Client: A proline near the target's N terminus sits against three side chains of my nanobody at once. The target is a DNA packaging protein from Moraxellaceae.

Target sequence: MISPEITLDEVKKSLAITHTANDDYILSLIPTAIQHVEDDIDRPLNDAICLTADGETKLPLRQAILMMVGTLYDQRTSQQVERIYDNPAYARLTAKYRRMGV

Starting nanobody: QVQLVETGGGSVQAGDSLTLSCAASERLLGVIEIGWYRQVPGKEREPVAALNSYDGKINYADSVEGRFTISRDNAKNTMYLRMSSLKPEDTAVYYCAAEVRNRGGEKYSYWGQGTQVTVSS

Backbone model:
């Protein structure tokens, strides 16, 4: 990837955050969230299957990243990160992008 | 480390178009800002056009607005600068640069080595 997948504004809107106190912290979570989603689908997000014709990350994967950022933002323990895997919405967002046979 | 490599520089005449490429050696994660800068010998490096991760907008320098356009090919880890209606004052060394935040939360800047653009009257 050569451009940001998700903007700070998108994350803050998704989490209903209106202040700037955690902006640097949220920015640090975005690359971590992307790595988690890539690990979960066992492919990089710049894989052509993950991109629109315009070269942007497809909307279901963008939502998965936002959900992962939200989980990390609420983070306290690794147990909270694992709760996203109990969420059927996350599974639906990532299912068609998973590499078979991993 | 990530390496940025500019290509596409050269000599052209005023009014011509030229497209620069910036290829990253690997995916950039955590991009805060990425774009193009230029330097005329004896002057400070100045921003030309940059995409930021705060709102996703591209900020163009006033001197190039309407003439230069950033585009990207994320599958190839490559950013482009299309320069139209070139003027002699656009003559400079053009650099691509990225500011990123790594997984440890530290900020890093990566700079290409630059490509010369020369615009003759």
């Amino acid at each position: 990837m050569i451009s940001p997948e998700i903007t700070l504004d998108e994350v803050k809107k998704s989490l209903a955050i209106t202040h700037t106190a955690n902006d640097d912290y949220i920015l640090s979570l975005i690359p971590t969230a992307i790595q988690h989603v890539e690990d979960d689908i066992d492919r990089p997000l710049n894989d052509a299957i993950c991109l629109t014709a315009d070269g942007e990350t497809k909307l279901p994967l963008r939502q998965a990243i936002l959900m992962m950022v939200g989980t990390l933002y609420d983070q306290r323990t690794s147990q909270q990160v694992e709760r996203i895997y109990d969420n059927p919405a996350y599974a639906r967002l990532t299912a068609k992008y998973r590499r078979m046979g991993v | 480390q990530v390496q940025l490599v500019e290509t596409g520089g050269g000599s052209v005449q005023a009014g011509d178009s030229l497209t620069l490429s910036c290829a990253a050696s690997e995916r950039l994660l955590g991009v805060i800002e990425i774009g193009w800068y230029r330097q005329v010998p004896g002057k400070e490096r100045e921003p030309v056009a940059a995409l930021n991760s705060y709102d996703g907008k591209i900020n163009y320098a006033d001197s190039v607005e309407g003439r230069f356009t950033i585009s990207r090919d994320n599958a190839k880890n490559t950013m482009y600068l299309r320069m139209s209606s070139l003027k002699p004052e656009d003559t400079a060394v053009y650099y691509c640069a990225a500011e990123v935040r790594n997984r440890g939360g530290e900020k890093y800047s990566y700079w290409g080595q630059g490509t010369q653009v020369t615009v003759s009257s």

Consultant: That is Pro4, met by binder Val31, Leu51 and Ser53, numbering sequentially along each chain. CDR1, CDR2 and the framework gather around the target's N-terminal stretch, while CDR3 reaches the helix carrying Asp24, Leu27 and Ser28. All structures and outcomes here are computed, and none is confirmed by experiment.

Client: Is R27Y harmful or helpful?

Consultant: Harmful, the prediction suggests. In CDR1, Arg27 forms a salt bridge with target Glu38. Tyrosine hydrogen-bonds to Glu38 and Glu5 but gives up the charge pairing and contact with target Pro44, which may explain the decline. The starting design remains the current lead.

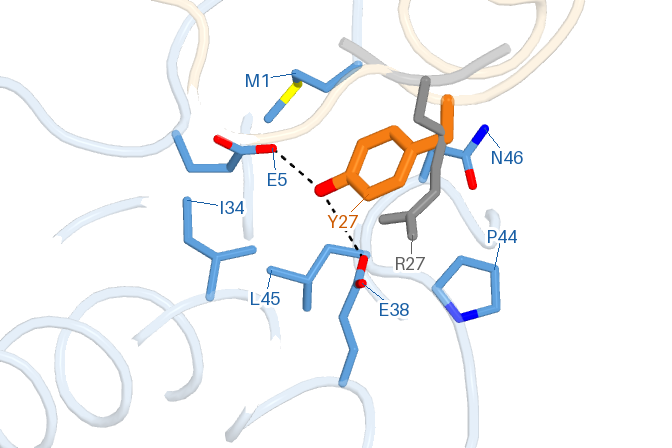
R27Y near target Glu5, Glu38 and Pro44, with the old side chain gray, the new one orange and target residues blue. In every panel, a dashed line is a polar contact in that particular model; only those that persist from model to model count as bonds in the text.

Client: I'm thinking about R101Y with R103L. Worth it?

Consultant: Probably, yes. A large gain in binding is predicted, making this the current lead. In CDR3, Tyr101 gives up arginine's salt bridge to target Asp24, keeps Leu27 and Ser28, and adds Pro31. Binder Leu103 also settles against Pro31, where arginine only grazed target Thr32 and Gln35. Covering the nonpolar proline ring plausibly helps, though this design cannot divide the credit.

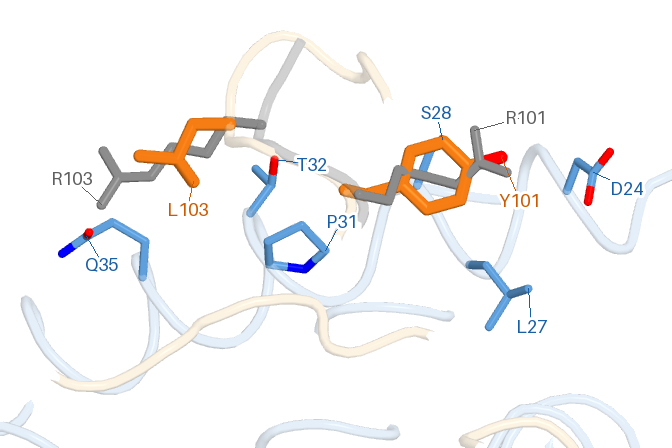
R101Y and R103L beside target Asp24, Leu27, Ser28 and Pro31.

Client: Do Y54W and Y101R improve recognition of the target?

Consultant: No, predicted recognition worsens sharply. Arg101 regains the salt bridge to target Asp24 but loses Leu27 and Pro31. In CDR2, Trp54 loses tyrosine's contact with target Leu27 and its backbone hydrogen bond to Leu8. The restored charge pair seems insufficient compensation.

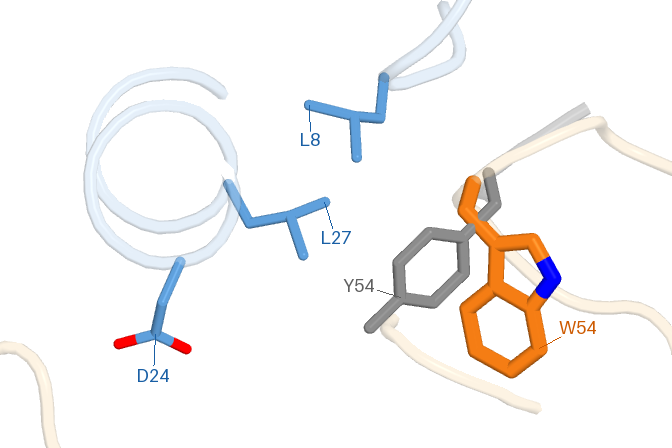
Y54W with target Leu8, Asp24 and Leu27.

Client: Would R27W with Y54Q hurt or help?

Consultant: Hurt badly, by prediction. The pair removes the arginine paired with target Glu38 and the ring lying against target Leu8 and Leu27. No reliable binding arrangement emerges, so the new contacts are unknown.

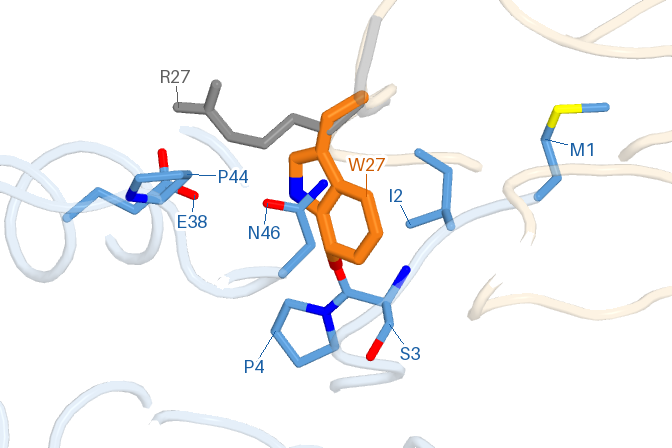
R27W with target Met1, Glu38, Pro44 and Asn46.

Client: Is V31I worth making?

Consultant: Probably, yes; binding is predicted to rise. In CDR1, valine reaches only target Pro4, whereas isoleucine, one carbon larger, covers Ile2 and Ser3 too, presumably filling spare room. The backbone of binder Asn74 also gains a hydrogen bond to target Asn46. This becomes the current lead.

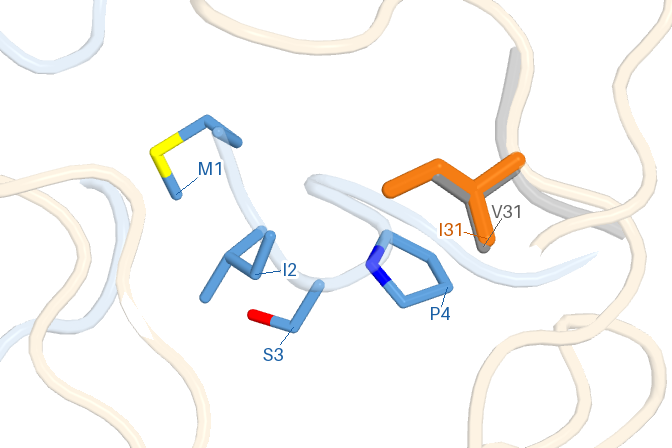
V31I beside target Met1, Ile2, Ser3 and Pro4.

Client: Do I31L, S53Y and D55E confer better recognition?

Consultant: No, modelled recognition is much poorer. Binder Leu31 only skims target Met1 and Ile2, suggesting that branching matters as well as size. In CDR2, Tyr53 keeps the backbone bond to target Leu8 but leaves Pro4, and Glu55 stays as peripheral as the aspartate. Binder Leu51 also leaves Pro4, so the proline loses all three partners.

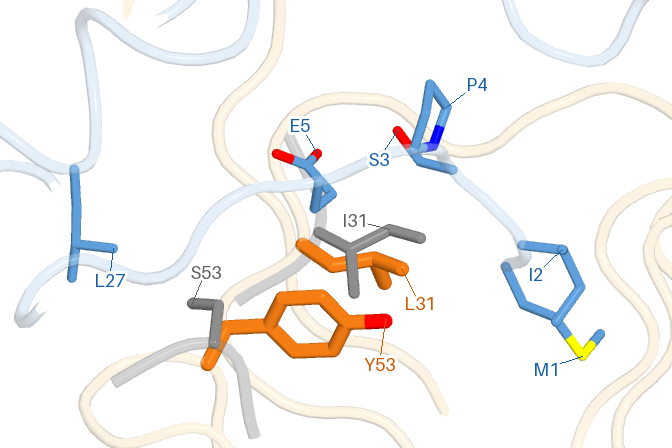
S53Y and I31L near target Met1, Ile2, Pro4 and Leu27.

Client: Are L29R and Y101G harmful or helpful?

Consultant: Very harmful, going by the prediction. In the current lead, CDR1's Leu29 rests on target Ile34, and Tyr101 on target Leu27 and Ser28. Losing both may loosen the hold on that helix, but the variant cannot be placed with confidence.

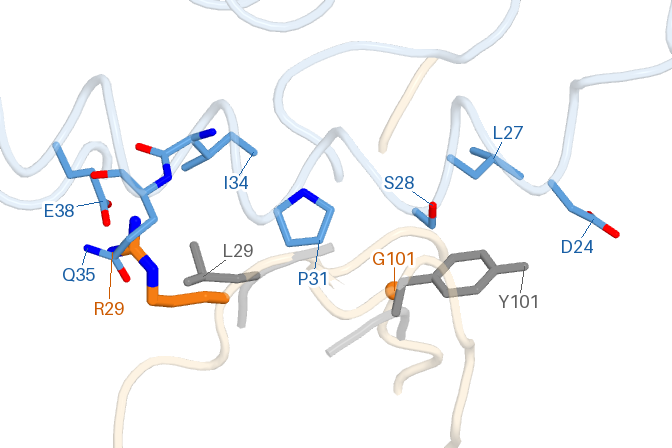
L29R and Y101G laid onto the earlier design's pose, near target Leu27, Ser28 and Ile34.

Client: What about Y101P? Worth it?

Consultant: Probably not; binding is predicted to fall steeply. Proline touches target Ser28 and Pro31 but misses Leu27, and binder Leu103 loses Pro31. Its small ring probably cannot match tyrosine's reach, and it may constrain the loop.

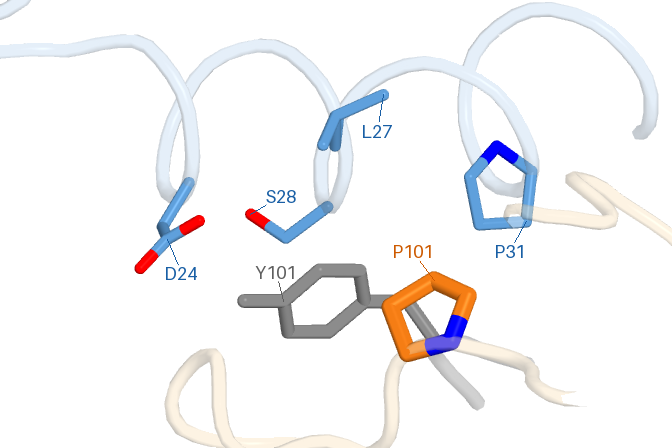
Y101P beside target Asp24, Leu27, Ser28 and Pro31.

Client: Does G105L improve recognition?

Consultant: No, recognition is expected to worsen. Leucine at this CDR3 position leans on target Ser28, which glycine hardly reaches, while the framework gains one hydrogen bond and loses another. The contacts do not explain the decline.

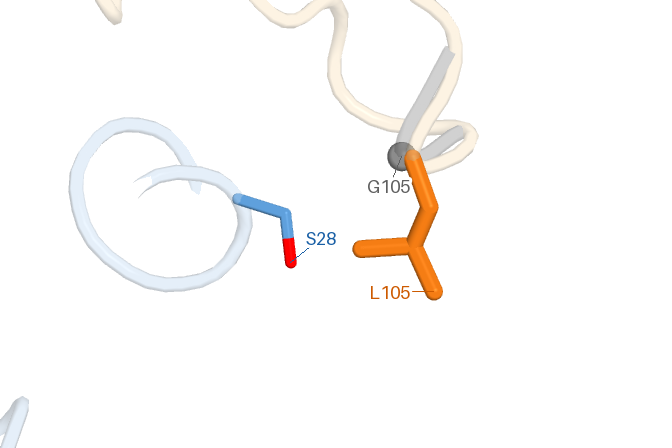
G105L beside target Ser28.

Client: Do L29F, L51Y and Y101N harm or help?

Consultant: Considerable harm is predicted. Bulkier rings replace the leucines that meet target Ile34, Ser3 and Pro4, and a short amide replaces the tyrosine over target Leu27. Crowding and lost packing are possible, but the structure is too uncertain to tell.

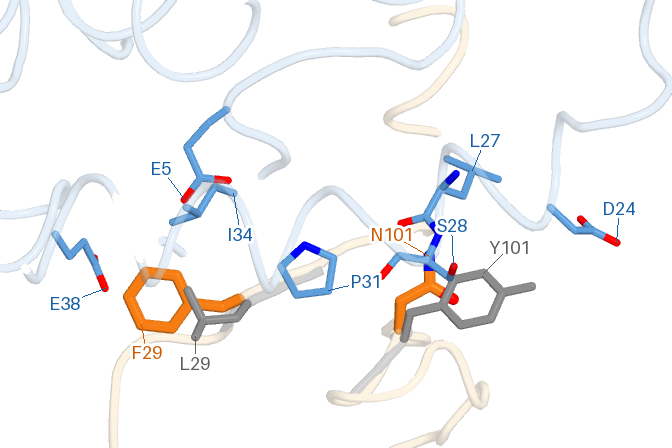
L29F and Y101N laid onto the earlier design's pose, near target Leu27, Pro31 and Ile34.

Client: I'm considering G30R. Worthwhile?

Consultant: Probably not; a large drop in binding is predicted. This CDR1 glycine only brushes target Pro31. Arginine reaches target Ile34 and pairs with Glu38, but the binder shifts. Its Arg27 and Arg72 lose salt bridges to target Glu38 and Glu56, and its Leu29 loses target Ile34. The new contacts seem to displace existing ones.

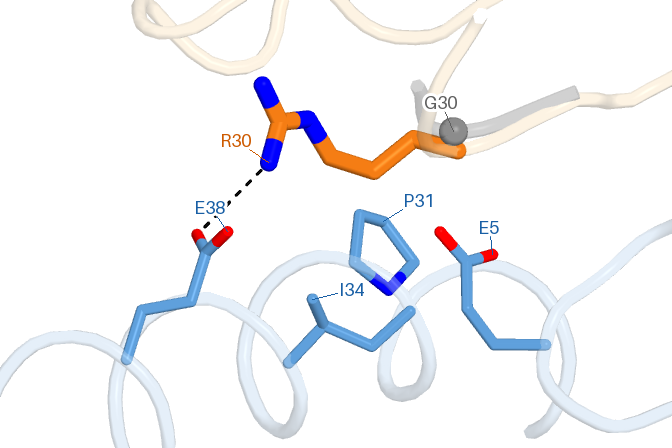
G30R near target Glu5, Ile34 and Glu38, with the old binder laid onto the new pose.

Client: Is recognition better with L28A, I31F and I34V?

Consultant: No, it is computed to be far worse. Binder Leu28 bonds through its backbone to target Met1, and both isoleucines touch target Ile2. Resizing all three may spoil CDR1's fit, though there is no dependable pose to check.

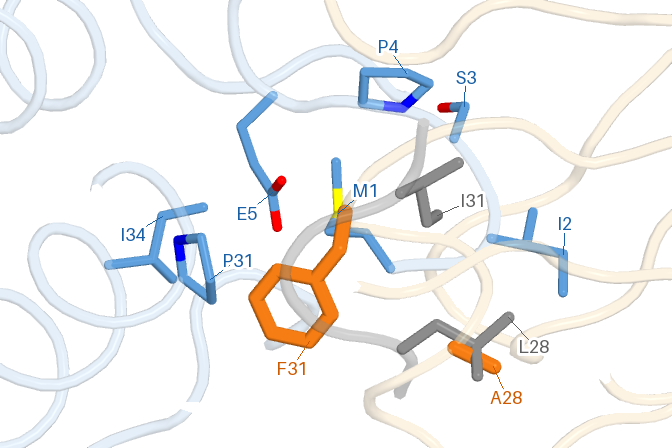
I31F and L28A laid onto the earlier design's pose, near target Met1, Ile2 and Pro4.

Client: Are L28I, S53I and K107R harmful or helpful?

Consultant: Helpful, according to the prediction, and this becomes the current lead. Binder Ile28 keeps the backbone bond to target Met1. Ile53 retains serine's contacts with target Pro4 and Leu8 and adds Thr7, Leu27 and Ile30, a largely nonpolar patch suited to isoleucine. In CDR3, Arg107 forms a salt bridge with target Asp24, which lysine scarcely reached. Either gain could matter; no substitution is isolated.

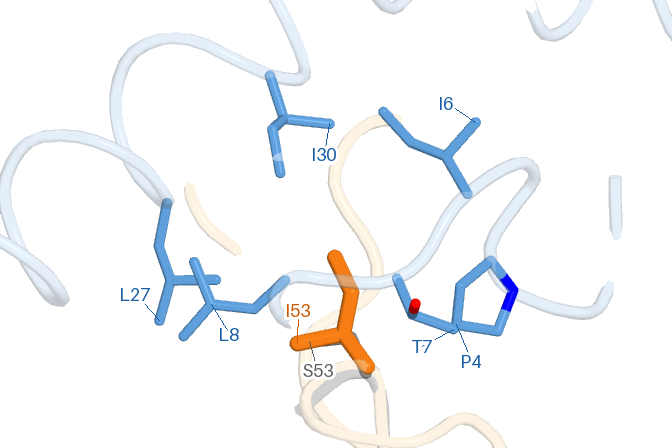
S53I among target Pro4, Thr7, Leu8, Leu27 and Ile30.

Client: Is L29R worth it alone?

Consultant: Probably not; predicted binding falls heavily. Leucine covers target Pro31 and Ile34, whereas arginine turns to Gln35 and forms salt bridges with Glu38 and Asp39. The binder moves, losing its Ile28 backbone bond to target Met1 and its Ile31 contact with target Ile2. As with G30R, new charge pairs appear not to repay a disturbed fit.

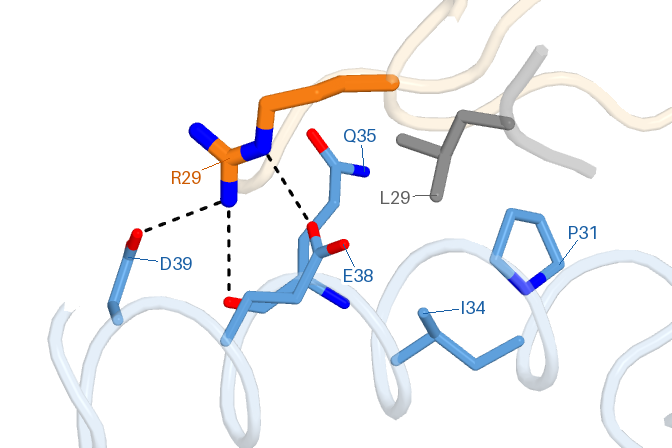
L29R with target Pro31, Ile34, Gln35, Glu38 and Asp39.

Client: Do L29S and I53A improve recognition?

Consultant: No, predicted recognition drops greatly. Binder Ser29 makes only glancing contact with target Pro31 and Ile34. Ala53 keeps target Pro4 and the Leu8 backbone bond but loses Thr7, Leu27 and Ile30. Both side chains look too short for their nonpolar patches.

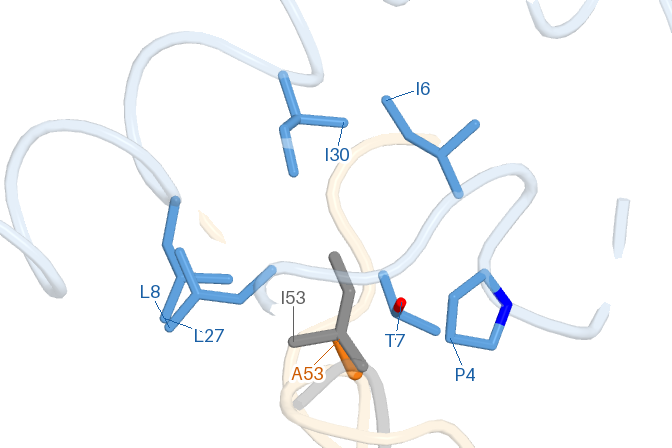
I53A among target Pro4, Thr7, Leu27 and Ile30.

Client: L29Y with Y101P: harmful or helpful?

Consultant: Strongly harmful, as modelled. The pair replaces the leucine on target Pro31 and Ile34 and the tyrosine spanning target Asp24 to Pro31. The new geometry is unresolved, although Y101P alone already fares poorly in an earlier design.

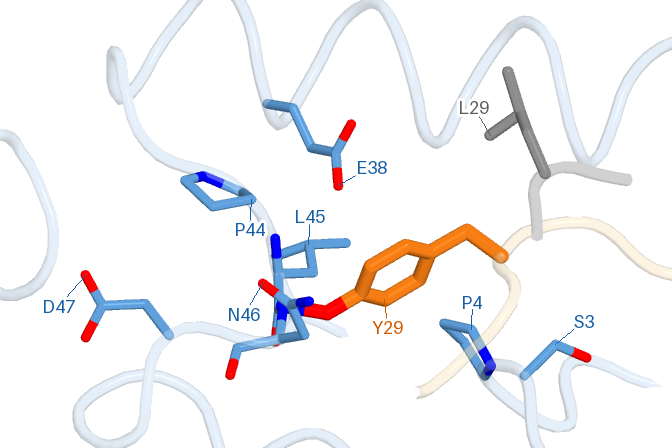
L29Y with target Ser3, Pro4, Glu38 and Pro44.

Client: Would I28F, L29Y and G30S pay off?

Consultant: Probably not; much weaker binding is expected. Three consecutive CDR1 residues grow where the loop meets target Met1, Pro31 and Ile34. There may be too little room, but without a trustworthy pose that remains a guess.

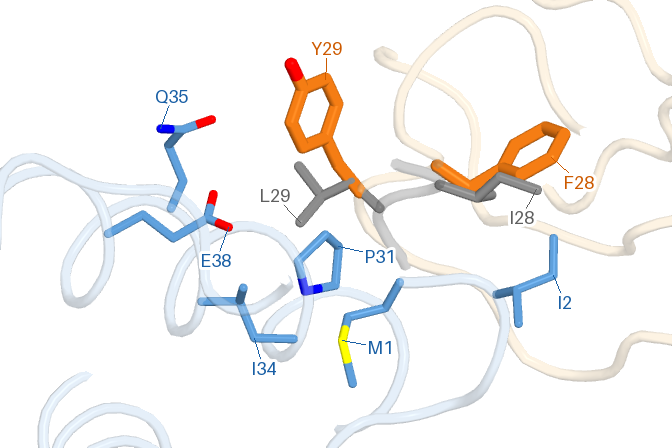
L29Y and I28F laid onto the earlier design's pose, near target Met1, Pro31 and Ile34.

Client: Does Y101G alone confer improved recognition?

Consultant: No, predicted recognition worsens markedly. Tyr101 hydrogen-bonds to target Asp24 and lies across Leu27, Ser28 and Pro31, while glycine barely reaches Pro31. Binder Leu51 and Ile53 also lose target Ser3 and Thr7, respectively, suggesting that the tyrosine steadies the wider interface.

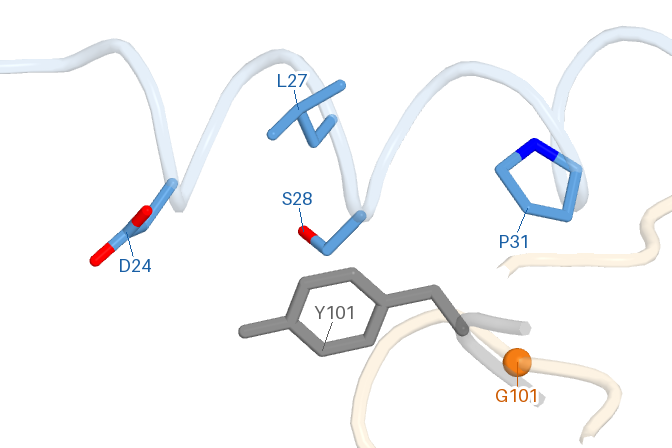
Y101G beside target Asp24, Leu27, Ser28 and Pro31.

Client: Which design comes out best?

Consultant: The one carrying L28I, V31I, S53I, R101Y, R103L and K107R. It is predicted to bind far better than the start, with a confidently modelled interface.

Final sequence: QVQLVETGGGSVQAGDSLTLSCAASERILGIIEIGWYRQVPGKEREPVAALNIYDGKINYADSVEGRFTISRDNAKNTMYLRMSSLKPEDTAVYYCAAEVYNLGGERYSYWGQGTQVTVSS

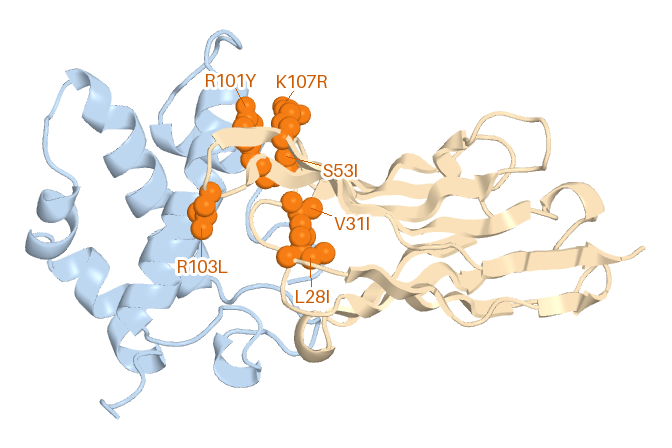
The final complex, with the target pale blue, the binder pale orange and side chains that differ from the start as orange spheres.

Client: So what does this target want from a binder?

Consultant: The predictions favor medium-sized aliphatic side chains on its nonpolar patches: binder Ile31 on target Ile2 through Pro4, Ile53 between target Pro4, Leu27 and Ile30, and Leu29 on target Pro31 and Ile34. In CDR3 they favor Tyr101 along the helix, with Leu103 beside it. Support for Ile53, Leu103 and Arg107 comes only from combined substitutions.

Around that packing, the favored design pairs binder Arg27, Arg72 and Arg107 with target Glu38, Glu56 and Asp24. It keeps backbone bonds from binder positions 28, 53 and 54 to target Met1, Leu8 and Asp9, plus hydrogen bonds from framework Asn74 and Asn77.

The predictions argue against replacing binder Arg27 or Tyr101, putting leucine at 105, or putting arginine at 29 or 30, where new salt bridges come with a shifted pose. Every design adding an aromatic ring to CDR1 also fares worse.